Editing a minibinder against a bacterial RelE/StbE toxin

The target, a type II toxin-antitoxin mRNA interferase of the RelE/StbE family: MVLFLTKTFQKNFQKLPKNIQTKVENSLRKIHLNPYTGKKLLGELEGEFSFRLGKYRIIYFIYREKNIWIETVRHRKDVYKKK

The starting binder, 63 residues long: MSVKTLRRYLAAAQDMPPEGRKEALKMLYDELEELIGSGTDEDLRKILKELEKVMKKFNIEFQ

Structure prediction before any mutation:
């Protein structure tokens, strides 16, 4: 199972406080071990998953069962603003 | 898989660093060819043309 990280994720990740960055890294390890641990999204983000980390969300796809595309990390209120 | 979801995948694939981008675009190309098969879905064929342009831009070989 392979994790692909977008440039948008990396940019948003770098803006986070260091203690949150560490928690995001641990969250990515959890997603890598069990990609279905996140919540499946509905509506406009159908086909994507959200992993909860406090007030933040890691948004990702599970592609062909084996590949995980980490799209971004966002504040929970911003999750559905992406088109 | 919807047209909207495929466009999101295409956007995400383009937003990856070069090595991941190449692999992601190839995966998406294979998926899209499989979905189209011998069908005539205009929306899927349009996305395939967009994907082919992107792959050519990045010098990625496809059929």
């Amino acid at each position: 199972m392979v994790l692909f990280l977008t440039k948008t994720f990396q940019k948003n990740f770098q803006k986070l406080p260091k203690n949150i960055q560490t928690k995001v890294e641990n969250s990515l390890r959890k997603i890598h071990l069990n990609p279905y641990t996140g919540k499946k999204l509905l509506g406009e983000l159908e086909g994507e998953f959200s992993f909860r980390l406090g007030k933040y969300r890691i948004i990702y796809f599970i592609y062909r069962e084996k590949n995980i595309w980490i799209e971004t990390v966002r504040h929970r209120k911003d999750v559905y603003k992406k088109k | 898989m919807s047209v909207k979801t495929l466009r999101r995948y295409l956007a995400a694939a383009q937003d990856m660093p070069p090595e991941g981008r190449k692999e992601a675009l190839k995966m998406l190309y294979d998926e899209l060819e499989e979905l189209i098969g011998s069908g005539t879905d205009e929306d899927l064929r349009k996305i395939l043309k967009e994907l082919e342009k992107v792959m050519k831009k990045f010098n990625i070989e496809f059929q």

The site lay across target strands bearing the aromatic residues Phe4, Phe61, Tyr63 and Trp69. Around them the target offered Thr6, Lys7, Thr8, Arg64 and an acidic loop from Glu44 to Glu48. The binder met this surface with its first two helices and their connecting loop.

All structures and outcomes here were predicted by a model, and none was tested experimentally. Each mutant was made from, and compared with, the best binder so far, called the working design.

Changing Ala12 to Val, in helix 1, was predicted to stabilize the complex. Alanine had only grazed the target, whereas valine rested against its Phe61, Trp69 and Glu71, probably filling a gap with the added methyl groups. This mutant became the working design.

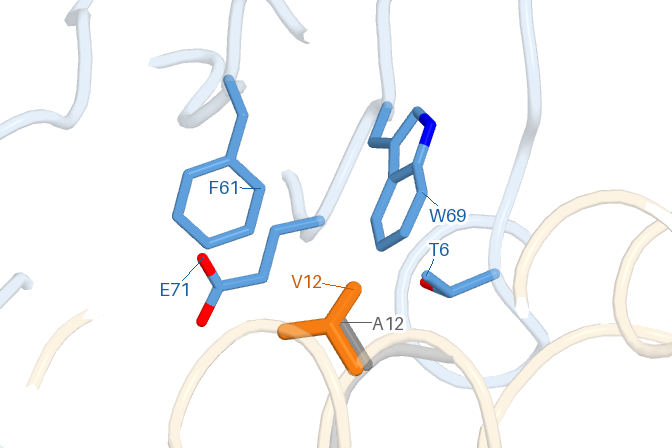
Ala12 to Val beside target Thr6, Phe61, Trp69 and Glu71, with the old side chain gray, the new one orange and target residues blue. Dashes in these pictures mark polar contacts in a single prediction; the discussion ignores those that don't recur across predictions.

Val12 to Ser with Met27 to Phe came out far behind in the prediction. The binder could not be placed reliably, leaving only the old contacts as clues. Serine may have given up valine's nonpolar fit, and a rigid ring in helix 2 may not have suited methionine's place among target Phe4, Tyr63 and Asn67.

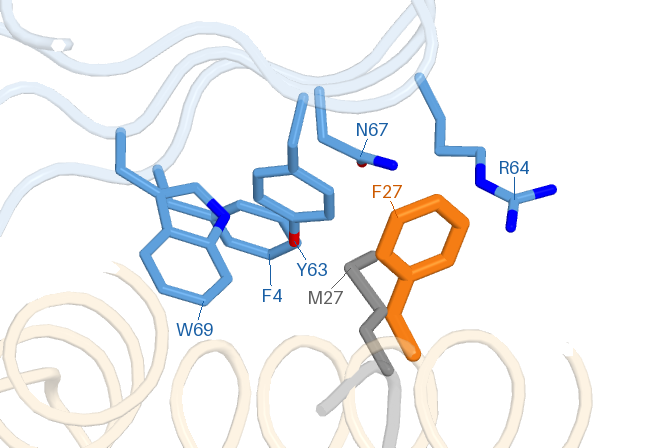
Met27 to Phe with target Phe4, Tyr63, Arg64, Asn67 and Trp69.

Gly20 to Gln, in helix 2, left predicted affinity about the same. Glycine had scarcely reached target Phe4; glutamine lay against it and hydrogen-bonded to the backbone of target Leu5. The added contacts brought no clear gain, and glycine stayed.

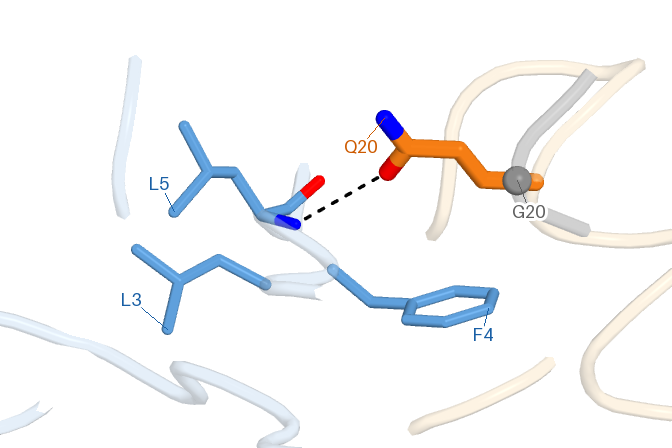
Gly20 to Gln near target Leu3, Phe4 and Leu5.

Val12 to Phe with Pro17 to Lys was expected to reduce affinity greatly, and gave no dependable model of the complex. Phenylalanine may have been too large for valine's space. In the binder loop, lysine also replaced a rigid proline that had touched target Lys7, possibly adding charge repulsion.

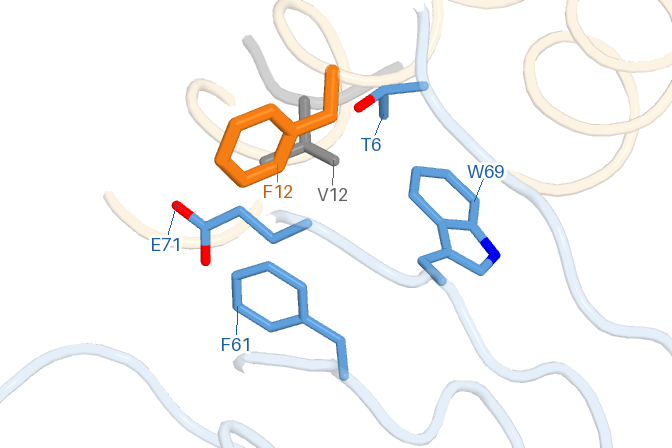
Val12 to Phe among target Thr6, Phe61, Trp69 and Glu71.

Arg21 to Thr with Glu34 to Asn, both in helix 2, came out behind in the prediction. Threonine removed a positive charge near target Lys7, but asparagine gave up a salt bridge to target Arg64, and binder Pro17 lost its contact. Those losses plausibly outweighed any relief from repulsion.

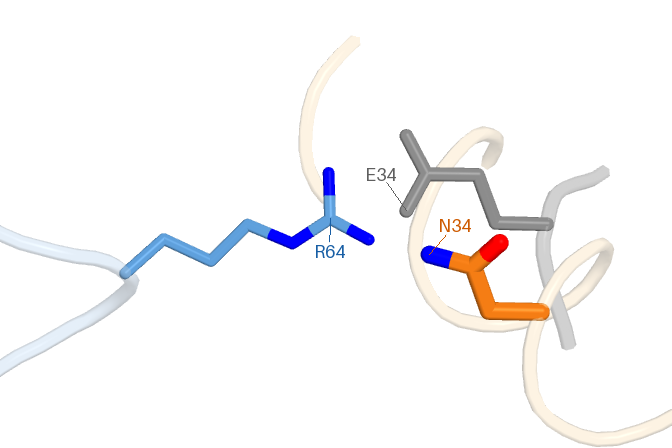
Glu34 to Asn beside target Arg64.

Met16 to Phe with Gly20 to Gln was expected to enhance affinity. From the binder loop, phenylalanine retained methionine's contacts with target Phe4, Thr6 and Trp69 and added Leu5. Glutamine hydrogen-bonded to the target backbone at Leu3 and Leu5. Since glutamine alone had changed little, the new ring among aromatic neighbors probably made the difference, perhaps with glutamine's help. Both edits entered the working design.

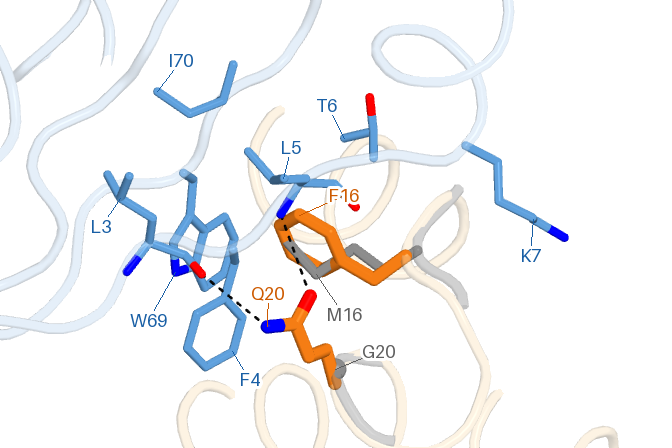
Met16 to Phe and Gly20 to Gln with target Leu3 through Lys7, Trp69 and Ile70.

Glu31 to Lys, in helix 2, was predicted to destabilize the complex. Glutamate had formed a salt bridge with target Arg64, while lysine merely brushed target Tyr63. Reversing the charge beside an arginine was the likely cost.

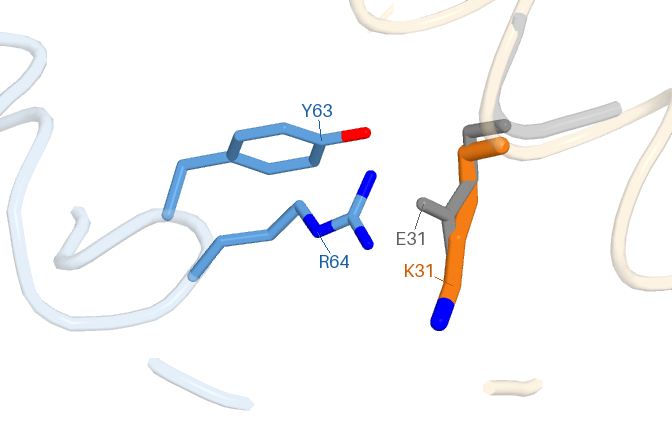
Glu31 to Lys near target Tyr63 and Arg64.

The prediction put Val12 to Asn with Glu31 to Trp far behind. Asparagine still touched target Phe61 and Glu71, along with Trp69, but put a polar amide against aromatic rings. Tryptophan lay against target Tyr63 and Arg64 without the salt bridge, and binder Gln20 lost its bonds to the target backbone. Either edit could have been responsible.

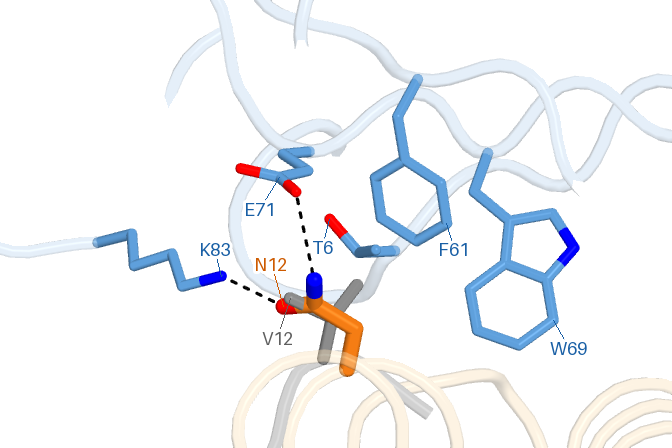
Val12 to Asn with target Thr6, Phe61, Trp69, Glu71 and Lys83.

Phe16 to Asn was predicted to destabilize the complex severely. No reliable binding arrangement emerged. A small polar side chain presumably could not replace the ring that had spanned target Phe4, Leu5, Thr6 and Trp69.

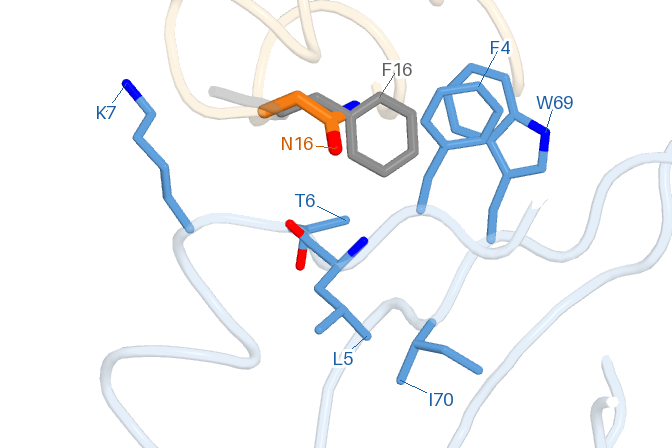
Phe16 to Asn beside target Phe4 through Lys7, Trp69 and Ile70.

Phe16 to Asn with Glu23 to Ala came out far behind in the prediction, again without a trustworthy structure. Alanine shortened a helix 2 side chain that had touched target Phe4, but the asparagine edit had already caused a large loss alone.

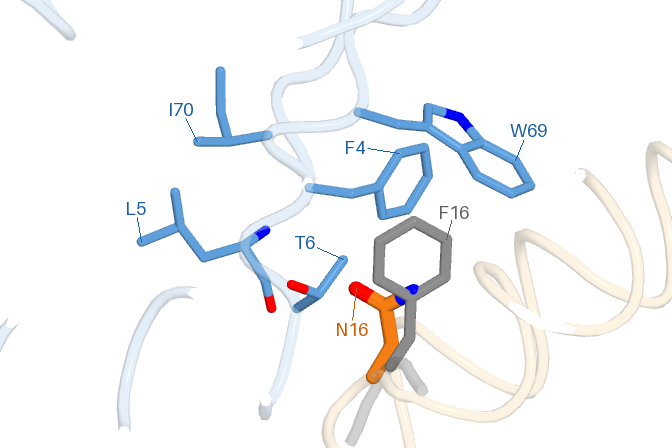
Phe16 to Asn with target Phe4, Leu5, Thr6, Trp69 and Ile70.

Ala13 to Gly with Arg21 to Ile was expected to reduce affinity sharply. Glycine lost most of alanine's contact with target Trp69, and binder Tyr9 also parted from that ring. Isoleucine found no lasting partner. Glycine's flexibility may have loosened helix 1, though its effect was not isolated.

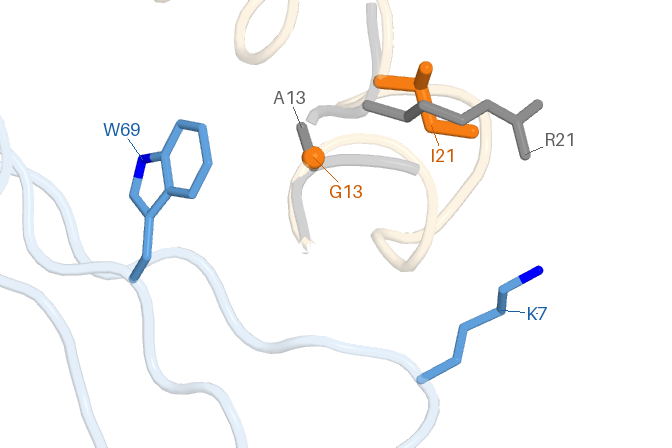
Ala13 to Gly and Arg21 to Ile with target Lys7 and Trp69.

Tyr9 to Leu with Glu31 to Asp came out ahead in the prediction. In helix 1, leucine gave up tyrosine's hydrogen bond to the target Glu46 backbone but still met target Phe61, Tyr63 and Trp69. The shorter acid kept the salt bridge to target Arg64 and added a hydrogen bond to Tyr63. Binder Met27 also gained contact with Arg64, while binder Glu34 lost its bridge. The pair may have allowed a closer fit, and both edits joined the working design.

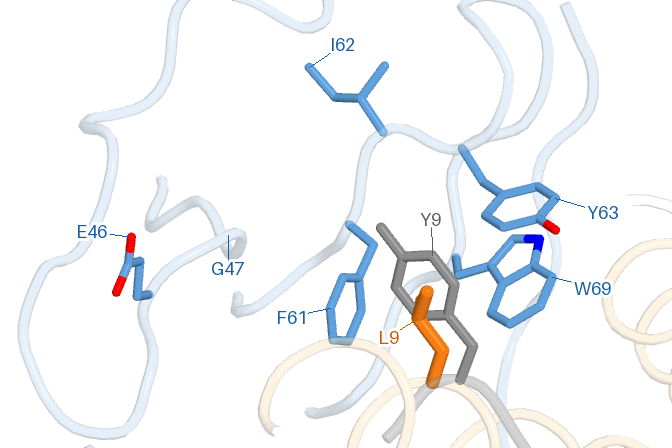
Tyr9 to Leu near target Glu46, Phe61, Tyr63 and Trp69.

Phe16 to Arg with Asp31 to Glu was predicted to destabilize the complex greatly, leaving the binder's placement uncertain. Glutamate had been accommodated at position 31 before, so the likelier cause was a charge where phenylalanine had met target Phe4 and Trp69.

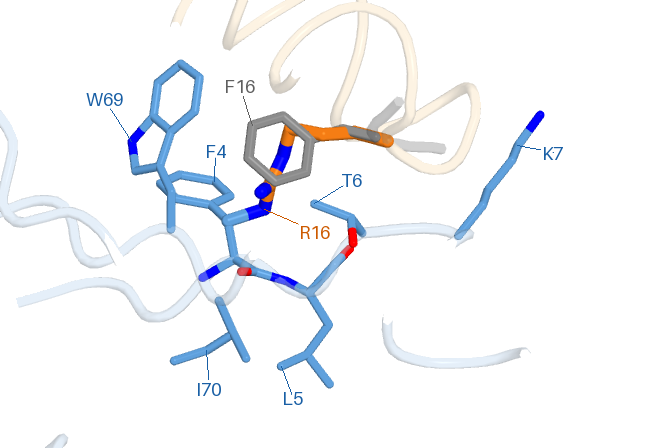
Phe16 to Arg among target Phe4 through Lys7, Trp69 and Ile70.

Asp15 to Thr with Gly20's replacement also edited, Gln20 to Trp, came out far behind in the prediction. In helix 1, threonine kept the backbone hydrogen bond to target Lys7 but lost aspartate's bonds to target Thr8. Tryptophan touched target Phe4 and Leu5 without glutamine's hydrogen bonds. Bulk apparently could not substitute for these polar links.

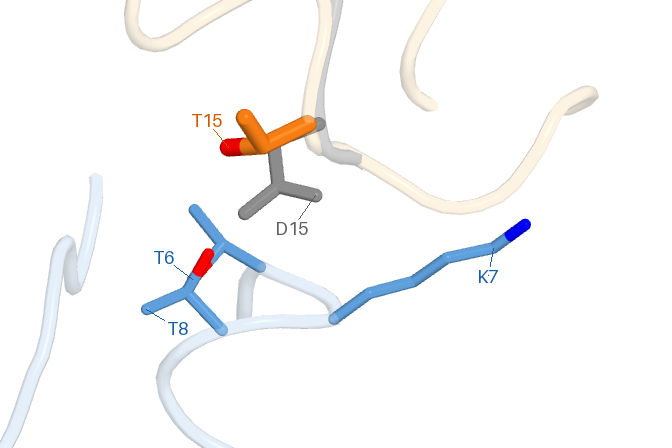
Asp15 to Thr beside target Thr6, Lys7 and Thr8.

Leu9 to Ile with Glu23 to Gln was expected to reduce affinity. Both positions kept their partners, so their own contacts offered no explanation. Elsewhere, binder Thr5 lost its bond to target Glu46 and binder Met27 parted from target Tyr63, suggesting a shift in fit.

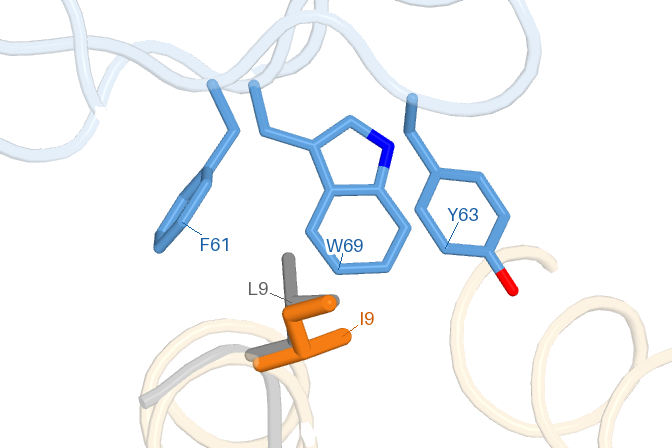
Leu9 to Ile with target Phe61, Tyr63 and Trp69.

For Thr5 to Ser with Arg21 to Trp, the predicted destabilization was large. Serine, in helix 1, did not maintain threonine's hydrogen bond to the target Glu46 backbone, despite also having a hydroxyl. Tryptophan made no persistent contact, and binder Gln20 lost its bond to target Leu3. The missing bonds may have contributed.

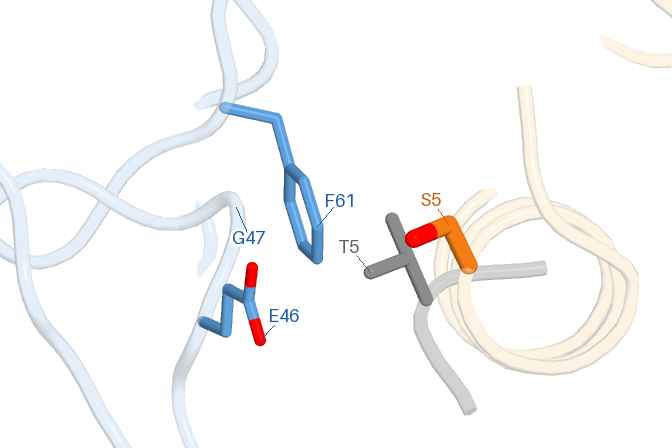
Thr5 to Ser near target Glu46, Gly47 and Phe61.

Phe16 to His with Glu23 to Arg was expected to reduce affinity greatly. Histidine retained target Phe4 and Thr6 but lost Leu5 and Trp69, and binder Gln20 no longer bonded to the target backbone. Arginine, like glutamate, touched Phe4. The smaller, more polar ring was a plausible cause, although the charge reversal could also have mattered.

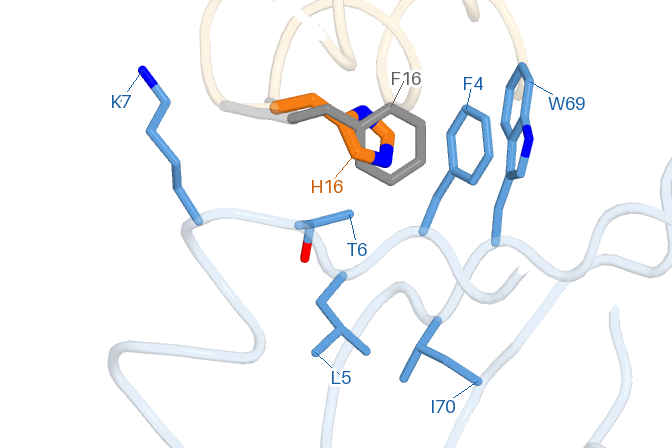
Phe16 to His beside target Phe4 through Lys7, Trp69 and Ile70.

Lys4 to Arg, in helix 1, came out about level in the prediction. It traded contact with target Glu44 for contact with Glu46 and a hydrogen bond to the Gly43 backbone. Either positive side chain seemed to suit this acidic loop, and lysine stayed.

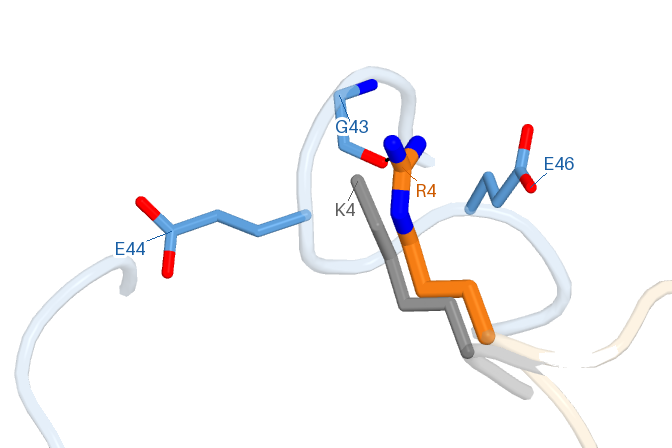
Lys4 to Arg with target Gly43, Glu44 and Glu46.

Glu23 to Asp with Leu28 to Phe, both in helix 2, left predicted stability essentially unchanged. Aspartate still met target Phe4, and phenylalanine kept target Tyr63 but lost Trp69. Binder Val12 gained contact with Trp69, perhaps compensating. Neither edit was carried forward.

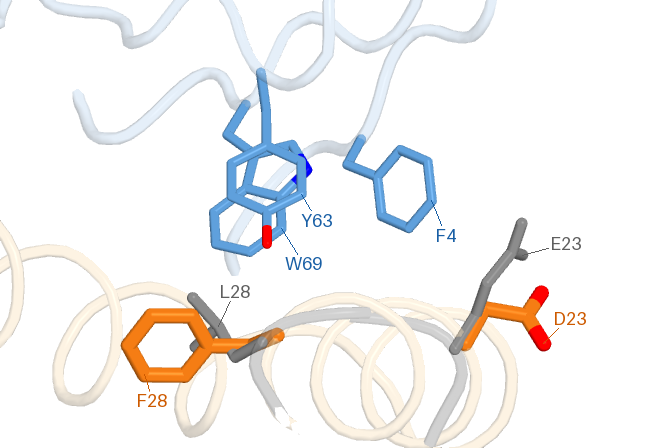
Leu28 to Phe and Glu23 to Asp near target Phe4, Tyr63 and Trp69.

The best design carried Tyr9 to Leu, Ala12 to Val, Met16 to Phe, Gly20 to Gln and Glu31 to Asp. It came out far ahead of the start in the prediction, with a confidently modelled interface.

Its sequence: MSVKTLRRLLAVAQDFPPEQRKEALKMLYDDLEELIGSGTDEDLRKILKELEKVMKKFNIEFQ

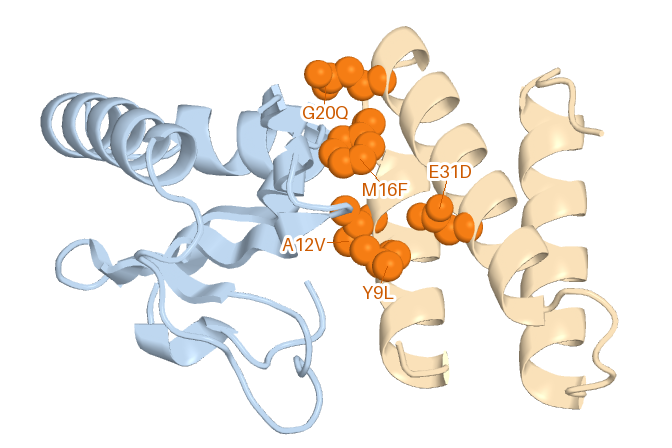
The whole final complex, with the target pale blue, the binder pale orange and side chains that differ from the start as orange spheres.

The predictions favored a binder that covered the target's aromatic strands with well-fitted nonpolar side chains. The clearest cases were a compact valine at binder position 12 and phenylalanine at 16, supported by Leu9, Ala13, Ala24, Met27 and Leu28. Around that core, the favored design used Thr5, Asp15 and Gln20 to hydrogen-bond to the target backbone, Lys4 and Arg8 to face target acids, and an acid at 31 to pair with target Arg64.

The predictions disfavored polar or charged residues at binder position 16 and a positive charge at 31. On the less direct evidence of paired edits, they also argued against polar or bulky residues at 12, glycine at 13, and giving up the hydrogen bonds around the core. Every mutant replacing binder Arg21 fell behind as well, always alongside another edit, so its closeness to target Lys7 was not in itself a reason to remove it.